# Reshaping an antibody Fv against a Pedobacter DUF2442 protein

The target, a DUF2442 domain-containing protein from Pedobacter: MQSFEITHWGKQILVIPLGKMEFKLYYNDELIASITNQLNAGRSYWSSPNLDASEANLLGSIITSKLY

The starting antibody Fv: VH: EVKLVESGGGLVQPGGSLRLACATSGFTFADQAMSWVRQPPGKALEWLGFIRIKLFKGTTEYSASVKGRFTISRDNSQSSLYLQMNTLRAEDSATYYCARLSEELFYAIDYWGQGTLVTVSA VL: DIVMTQSPSSLAVSAGEKVTMNCKSSQSLRVPFGSVHYLAWYQQKPGQSPKLLIYWESTRQSGVPDRFTGSGSGTDFALTISSVQAEDLAVYYCKQSKRPRTFGGGTKLEIK

Let's begin with the site. It offered strand residues such as I13, K24, Y26, E30, L31 and I32, loops bearing W9, D29 and P49 to D52, and helical E55. Heavy chain (HC) loops initially covered K24, Y26 and L31, while the light chain (LC) reached around W9 and paired arginines with E30.

Binder residues carry HC or LC, numbered sequentially along each chain, and unprefixed residues are the target's. Every structure and outcome here was computed, and none was checked by experiment. Each candidate was built on, and compared with, the current lead.

## HC L55->Q + HC E103->V + LC R101->M

With these replacements, the binder ended up far weaker in prediction. No reliable pose emerged. Previously, HC L55 had rested against I16, HC E103 had formed a salt bridge with K24, and LC R101 another with E30. Removing those charges plausibly hurt, though the effects couldn't be separated.

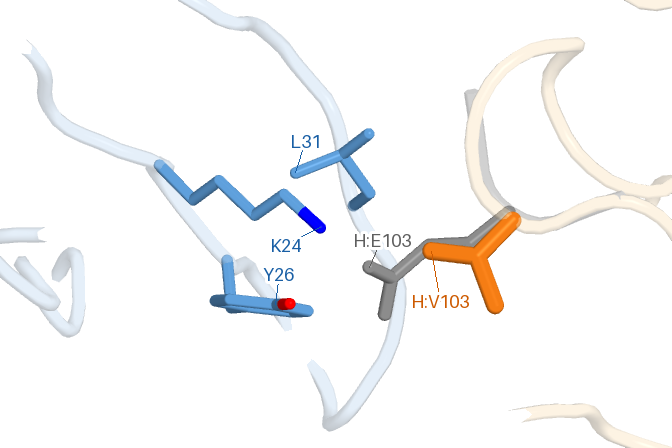
HC E103->V overlaid on the earlier pose near K24, Y26 and L31, with the old side chain gray, the new orange and target residues blue. Dashes in these pictures mark polar contacts in a single prediction; the text follows the consensus of the predictions, so the two can differ.

## HC R52->N

This variant's predicted affinity stayed about level with the current lead. Arginine had only grazed D29 and E30, whereas asparagine hydrogen-bonded to the D29 backbone. Contacts elsewhere came and went, perhaps cancelling out, and the replacement wasn't kept.

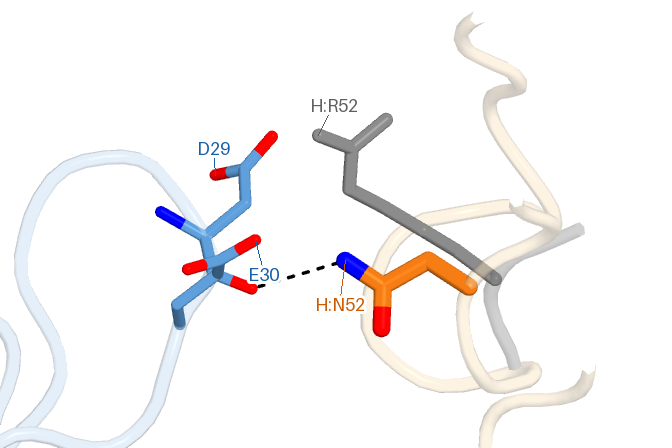
HC R52->N beside D29 and E30.

## HC T59->H

The computed effect on binding was negative. Neither side chain held a steady target contact, so the cause is unclear. Other contacts shifted, with HC E103 leaving L31 and HC Y107 leaving E30, which suggests an indirect effect.

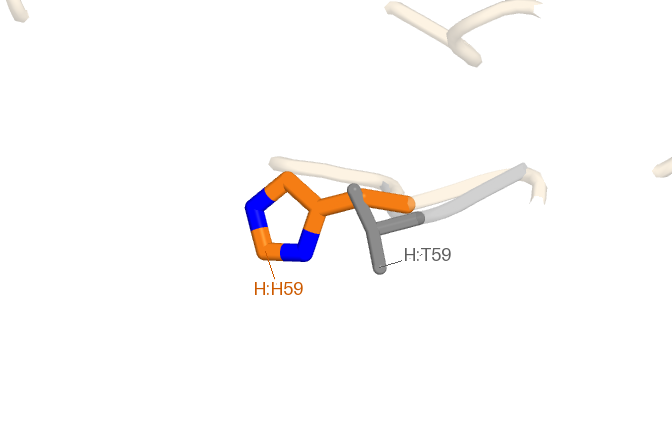
HC T59->H, with the old binder overlaid on the new pose and no target residue near enough to draw.

## HC F56->Y + HC F106->W + LC F33->L

Relative to the current lead, this trio greatly weakened the modelled association. The phenylalanines had covered separate patches: HC F56 lay on Y26 and D29, HC F106 on L31, I32 and N50, and LC F33 among H8, W9, I13 and their neighbours. Without a dependable new pose, we couldn't apportion the loss.

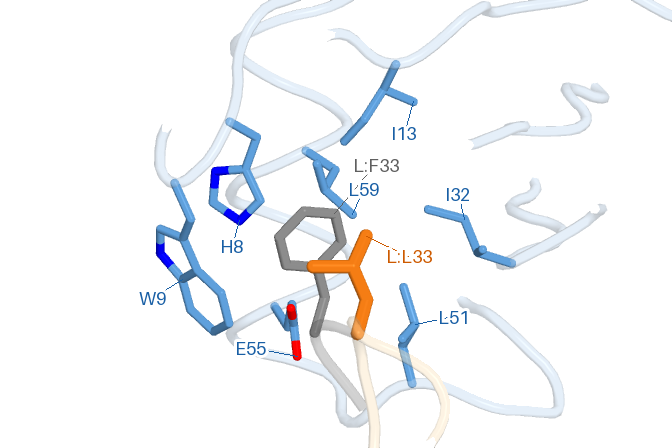
LC F33->L among H8, W9, I13, I32 and E55.

## HC R52->Y + HC E103->W + LC Y38->F

These replacements left a much weaker predicted binder, and its placement was uncertain. HC R52 and LC Y38 had merely brushed the target, but HC E103 had paired with K24 and hydrogen-bonded to Y26. Bulky, uncharged tryptophan cannot form that salt bridge, making it a suspect.

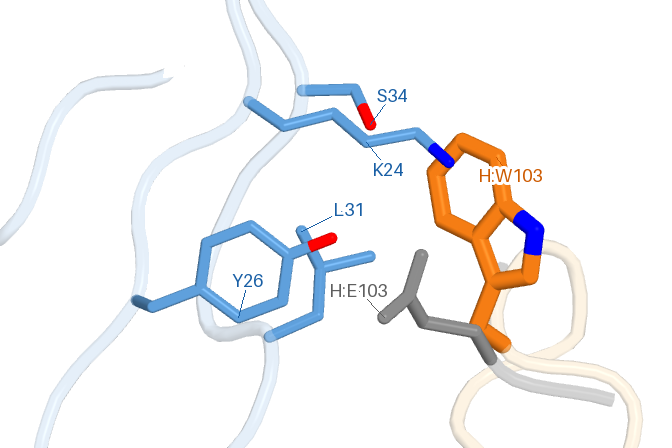
HC E103->W overlaid on the earlier pose near K24, Y26 and L31.

## LC G34->Y

Affinity probably sank far below the current lead's, according to the prediction. Glycine had hardly touched N50 and L51, yet tyrosine yielded no trustworthy pose. Perhaps the ring lacked room, or the loop needed glycine's backbone freedom.

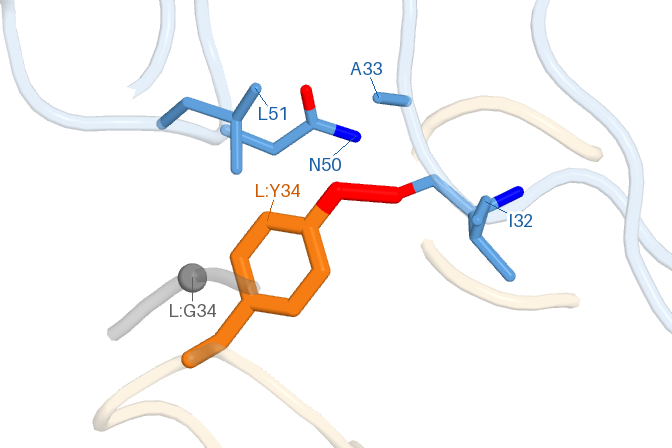
LC G34->Y near I32, N50 and L51.

## HC F106->S

The predicted effect was positive, and this became the current lead. Phenylalanine had pressed against L31, I32 and N50, while serine only skimmed N50. Meanwhile, LC F33 and LC S35 gained hydrogen bonds to D52, although LC V31 and LC P32 stopped packing against I32. Removing the ring may have let the light-chain loop settle differently.

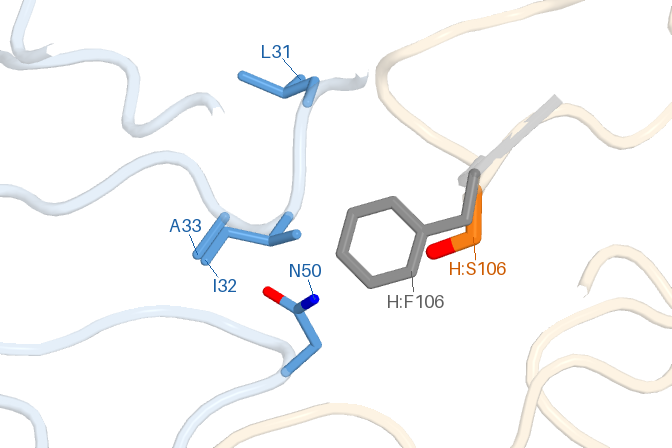
HC F106->S beside L31, I32 and N50.

## LC F33->Y

This replacement sharply weakened the computed association. Tyrosine kept W9, E55 and the backbone hydrogen bond to D52, but lost H8, K11, I13 and I32. LC S35 also let go of D52. The added hydroxyl apparently fitted poorly where a nonpolar ring had nestled.

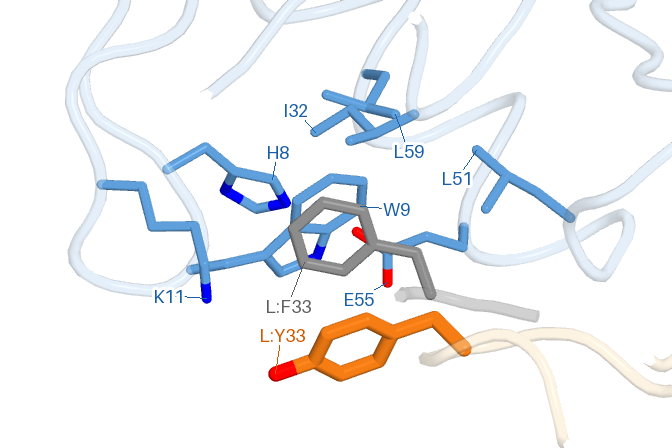
LC F33->Y among H8, W9, K11, I32 and E55.

## HC F56->I + HC E103->R + LC F33->Y

Here the binder came out far weaker in the model, with no convincing pose. The tyrosine replacement had already fared badly alone. In addition, isoleucine removed the ring lying against Y26, and arginine put a positive charge where glutamate had paired with K24, inviting repulsion.

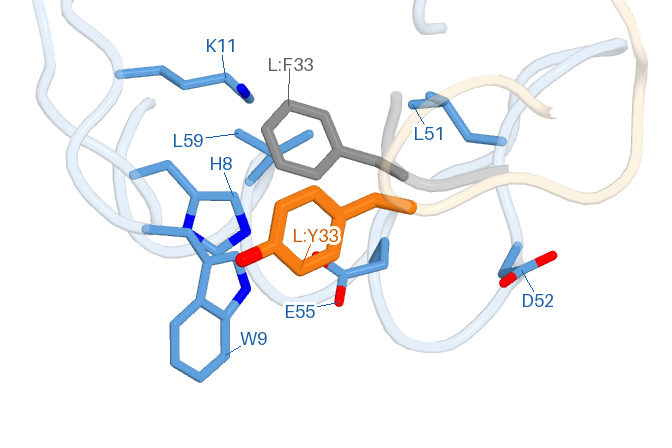
LC F33->Y overlaid on the earlier pose near H8, W9, K11 and D52.

## HC R52->N + HC I53->K + LC P32->I

Predicted affinity rose above the current lead's, and all three replacements were carried forward. HC N52 traded arginine's packing on D29 for a hydrogen bond to its backbone. HC K53 hydrogen-bonded to Y26, which isoleucine had scarcely reached, despite sitting near the like-charged K24. LC I32 packed against the target's K11, Y27 and I32, where proline had made little contact. Asparagine alone had been neutral earlier, hinting that the other two mattered.

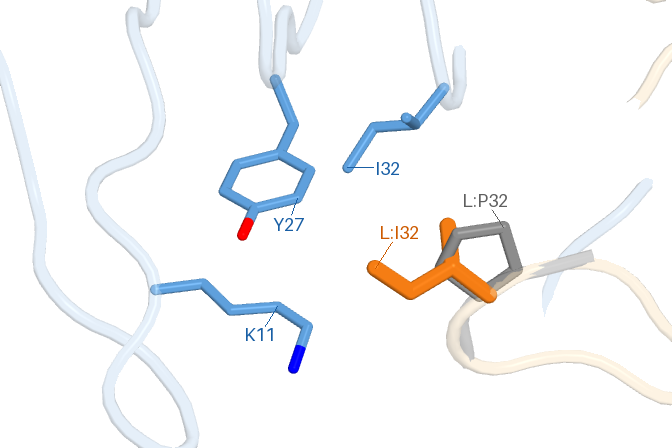
LC P32->I against the target's K11, Y27 and I32.

## HC F56->Y + HC E103->Y + LC S35->T

The modelled effect was strongly negative. No pose could be trusted, so only the old contacts could guide us. HC F56 had covered L14, Y26 and D29, HC E103 had paired with K24, and LC S35 had hydrogen-bonded to D52. Losing the glutamate's charge was again one possible cause.

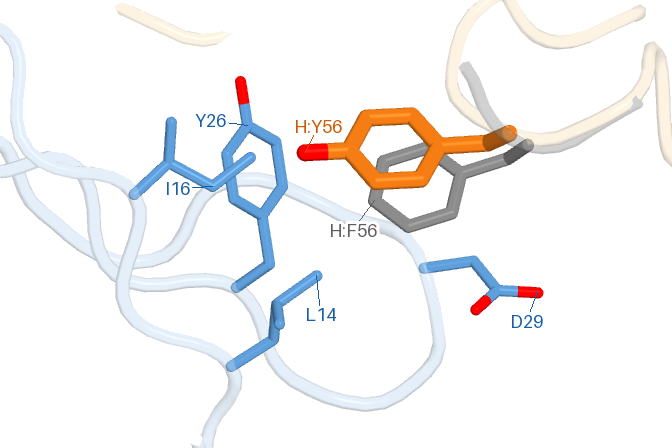
HC F56->Y overlaid on the earlier pose near L14, I16, Y26 and D29.

## HC E104->D + LC S35->K + LC E57->D

This combination strengthened the predicted association and became the current lead. The shorter HC D104 preserved the salt bridge to K24. LC K35 exchanged serine's hydrogen bonds to D52 for a backbone hydrogen bond with N50 and packing along N50 and L51, which suits lysine's long hydrocarbon stem. LC position 57 had no steady contact either way. Elsewhere, HC K53 no longer crowded K24, while HC N52 lost its bond to D29. The credit belonged to the set.

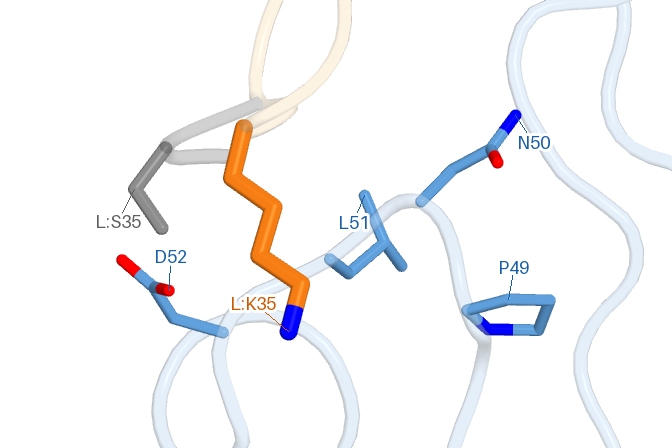
LC S35->K beside P49, N50, L51 and D52.

## HC T59->S

With serine here, the binder was predicted to bind much like the current lead, which stayed in place. Neither residue steadily touched the target. Set beside the histidine result, this suggested that a small side chain was easier to accommodate.

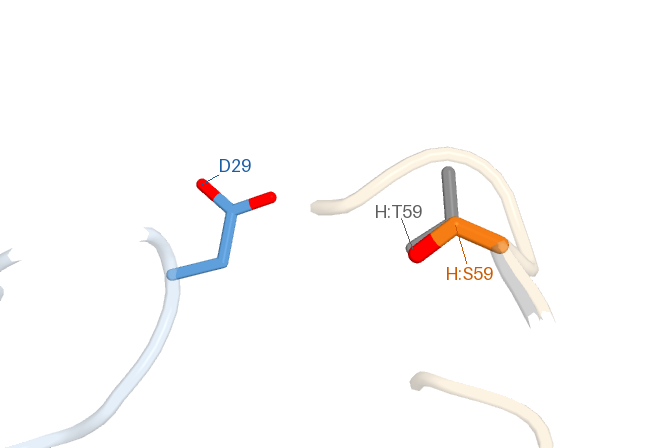
HC T59->S near D29.

## LC F33->L + LC Y38->F + LC R101->K

This variant's computed affinity fell below the current lead's. Leucine retained H8 and W9 but lost K11, I13 and E55. LC F38 lacked the hydroxyl that by then bonded to the L31 backbone. Lysine preserved the E30 salt bridge, so the other two replacements looked likelier causes.

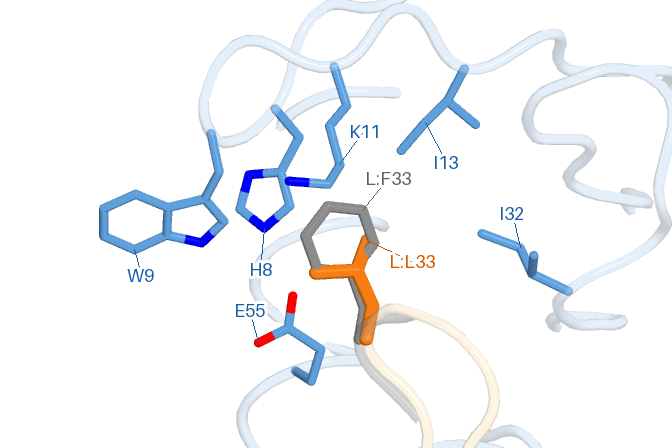
LC F33->L among H8, W9, K11, I13 and E55.

## HC K53->Y + HC D104->W + LC I32->Y

The effect on predicted binding was heavily negative. HC Y53 lost lysine's hydrogen bond to Y26. HC W104 gave up the K24 salt bridge for packing on L18, K24 and S34, while LC Y32 added I13 to isoleucine's contacts. The extra aromatic surface seemingly couldn't repay the lost polar pairings.

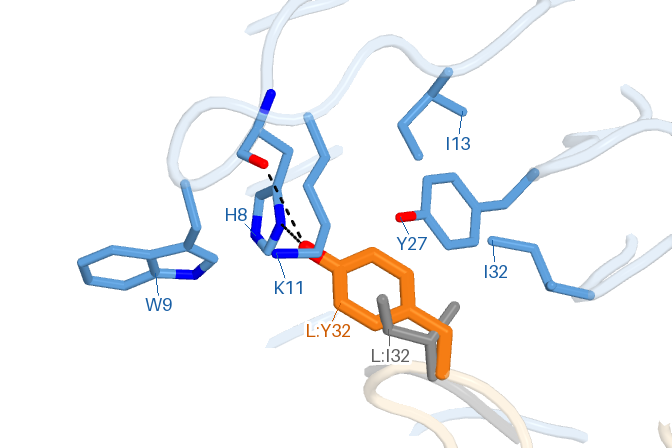
LC I32->Y near the target's K11, I13, Y27 and I32.

## HC F56->L + HC D104->E + HC Y107->M

These replacements markedly weakened the modelled association. Leucine kept Y26 but lost L14 and D29. Methionine made no lasting contact, where tyrosine had packed on E30 and L31 and hydrogen-bonded to the L31 backbone. Glutamate still paired with K24, so suspicion fell on the missing rings.

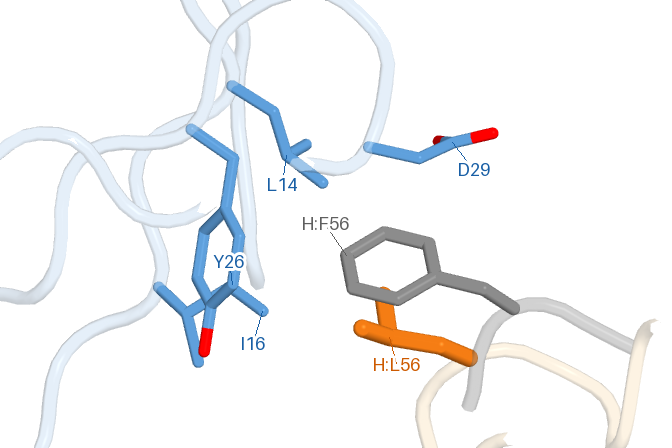
HC F56->L near L14, I16, Y26 and D29.

## HC F56->R + LC I32->W + LC G34->H

This set produced a far weaker predicted binder. Yet HC R56 gained a salt bridge with D29 while losing L14, LC W32 added W9, and LC H34 packed on N50 and L51 and bonded to the target's I32 backbone. Elsewhere, HC E61 came near the like-charged E30, and packing by HC L55, LC V31 and LC F33 was partly lost. Bulk may have displaced the loops, but the contacts didn't settle it.

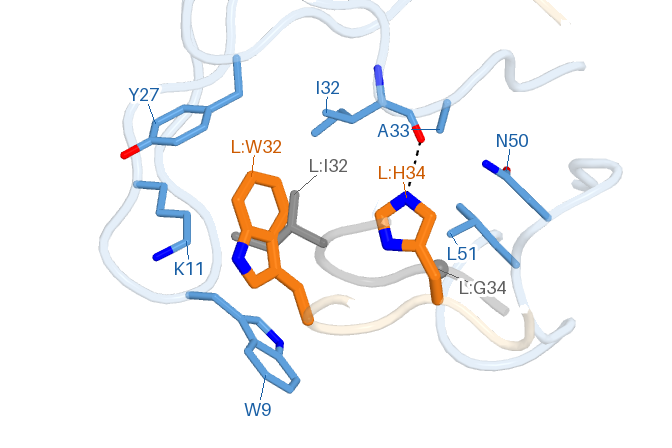
LC I32->W + LC G34->H near the target's W9, K11, Y27, I32, N50 and L51.

## What this target wants

The best design overall combined HC F106->S, then HC R52->N + HC I53->K + LC P32->I, then HC E104->D + LC S35->K + LC E57->D. Its modelled interface was confident, and its predicted binding far better than at the start.

Its sequence: VH: EVKLVESGGGLVQPGGSLRLACATSGFTFADQAMSWVRQPPGKALEWLGFINKKLFKGTTEYSASVKGRFTISRDNSQSSLYLQMNTLRAEDSATYYCARLSEDLSYAIDYWGQGTLVTVSA VL: DIVMTQSPSSLAVSAGEKVTMNCKSSQSLRVIFGKVHYLAWYQQKPGQSPKLLIYWDSTRQSGVPDRFTGSGSGTDFALTISSVQAEDLAVYYCKQSKRPRTFGGGTKLEIK

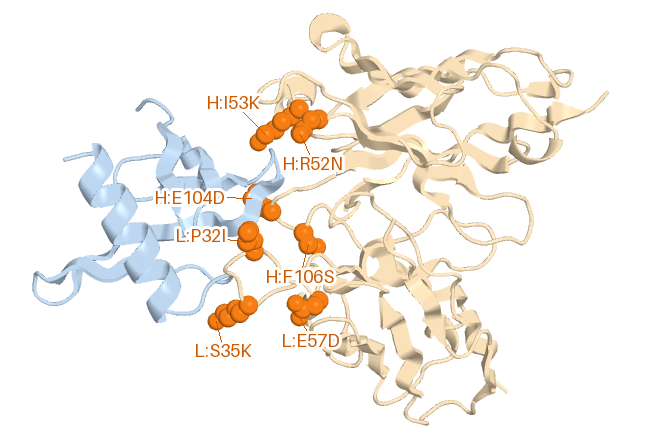
The final complex, with the target pale blue, the binder pale orange and side chains differing from the start as orange spheres.

So, what did the predictions favor? They favored acids at HC 103 and 104 facing K24, and positive charges at LC 99 and 101 facing E30. They favored phenylalanine at LC 33 beside H8, W9 and I13, and at HC 56 over L14 and Y26, with tyrosines at HC 107 and LC 38 bonding to the L31 backbone. Much of this rested on grouped replacements or retained contacts, as did the case for isoleucine at LC 32 and lysines at HC 53 and LC 35.

Single replacements spoke most clearly, favoring small serine over phenylalanine at HC 106 and arguing against tyrosine at LC 33 or 34 and histidine at HC 59. On these predictions, keep the charge pairs and the well-fitted rings, and avoid adding bulk just to touch more of the target.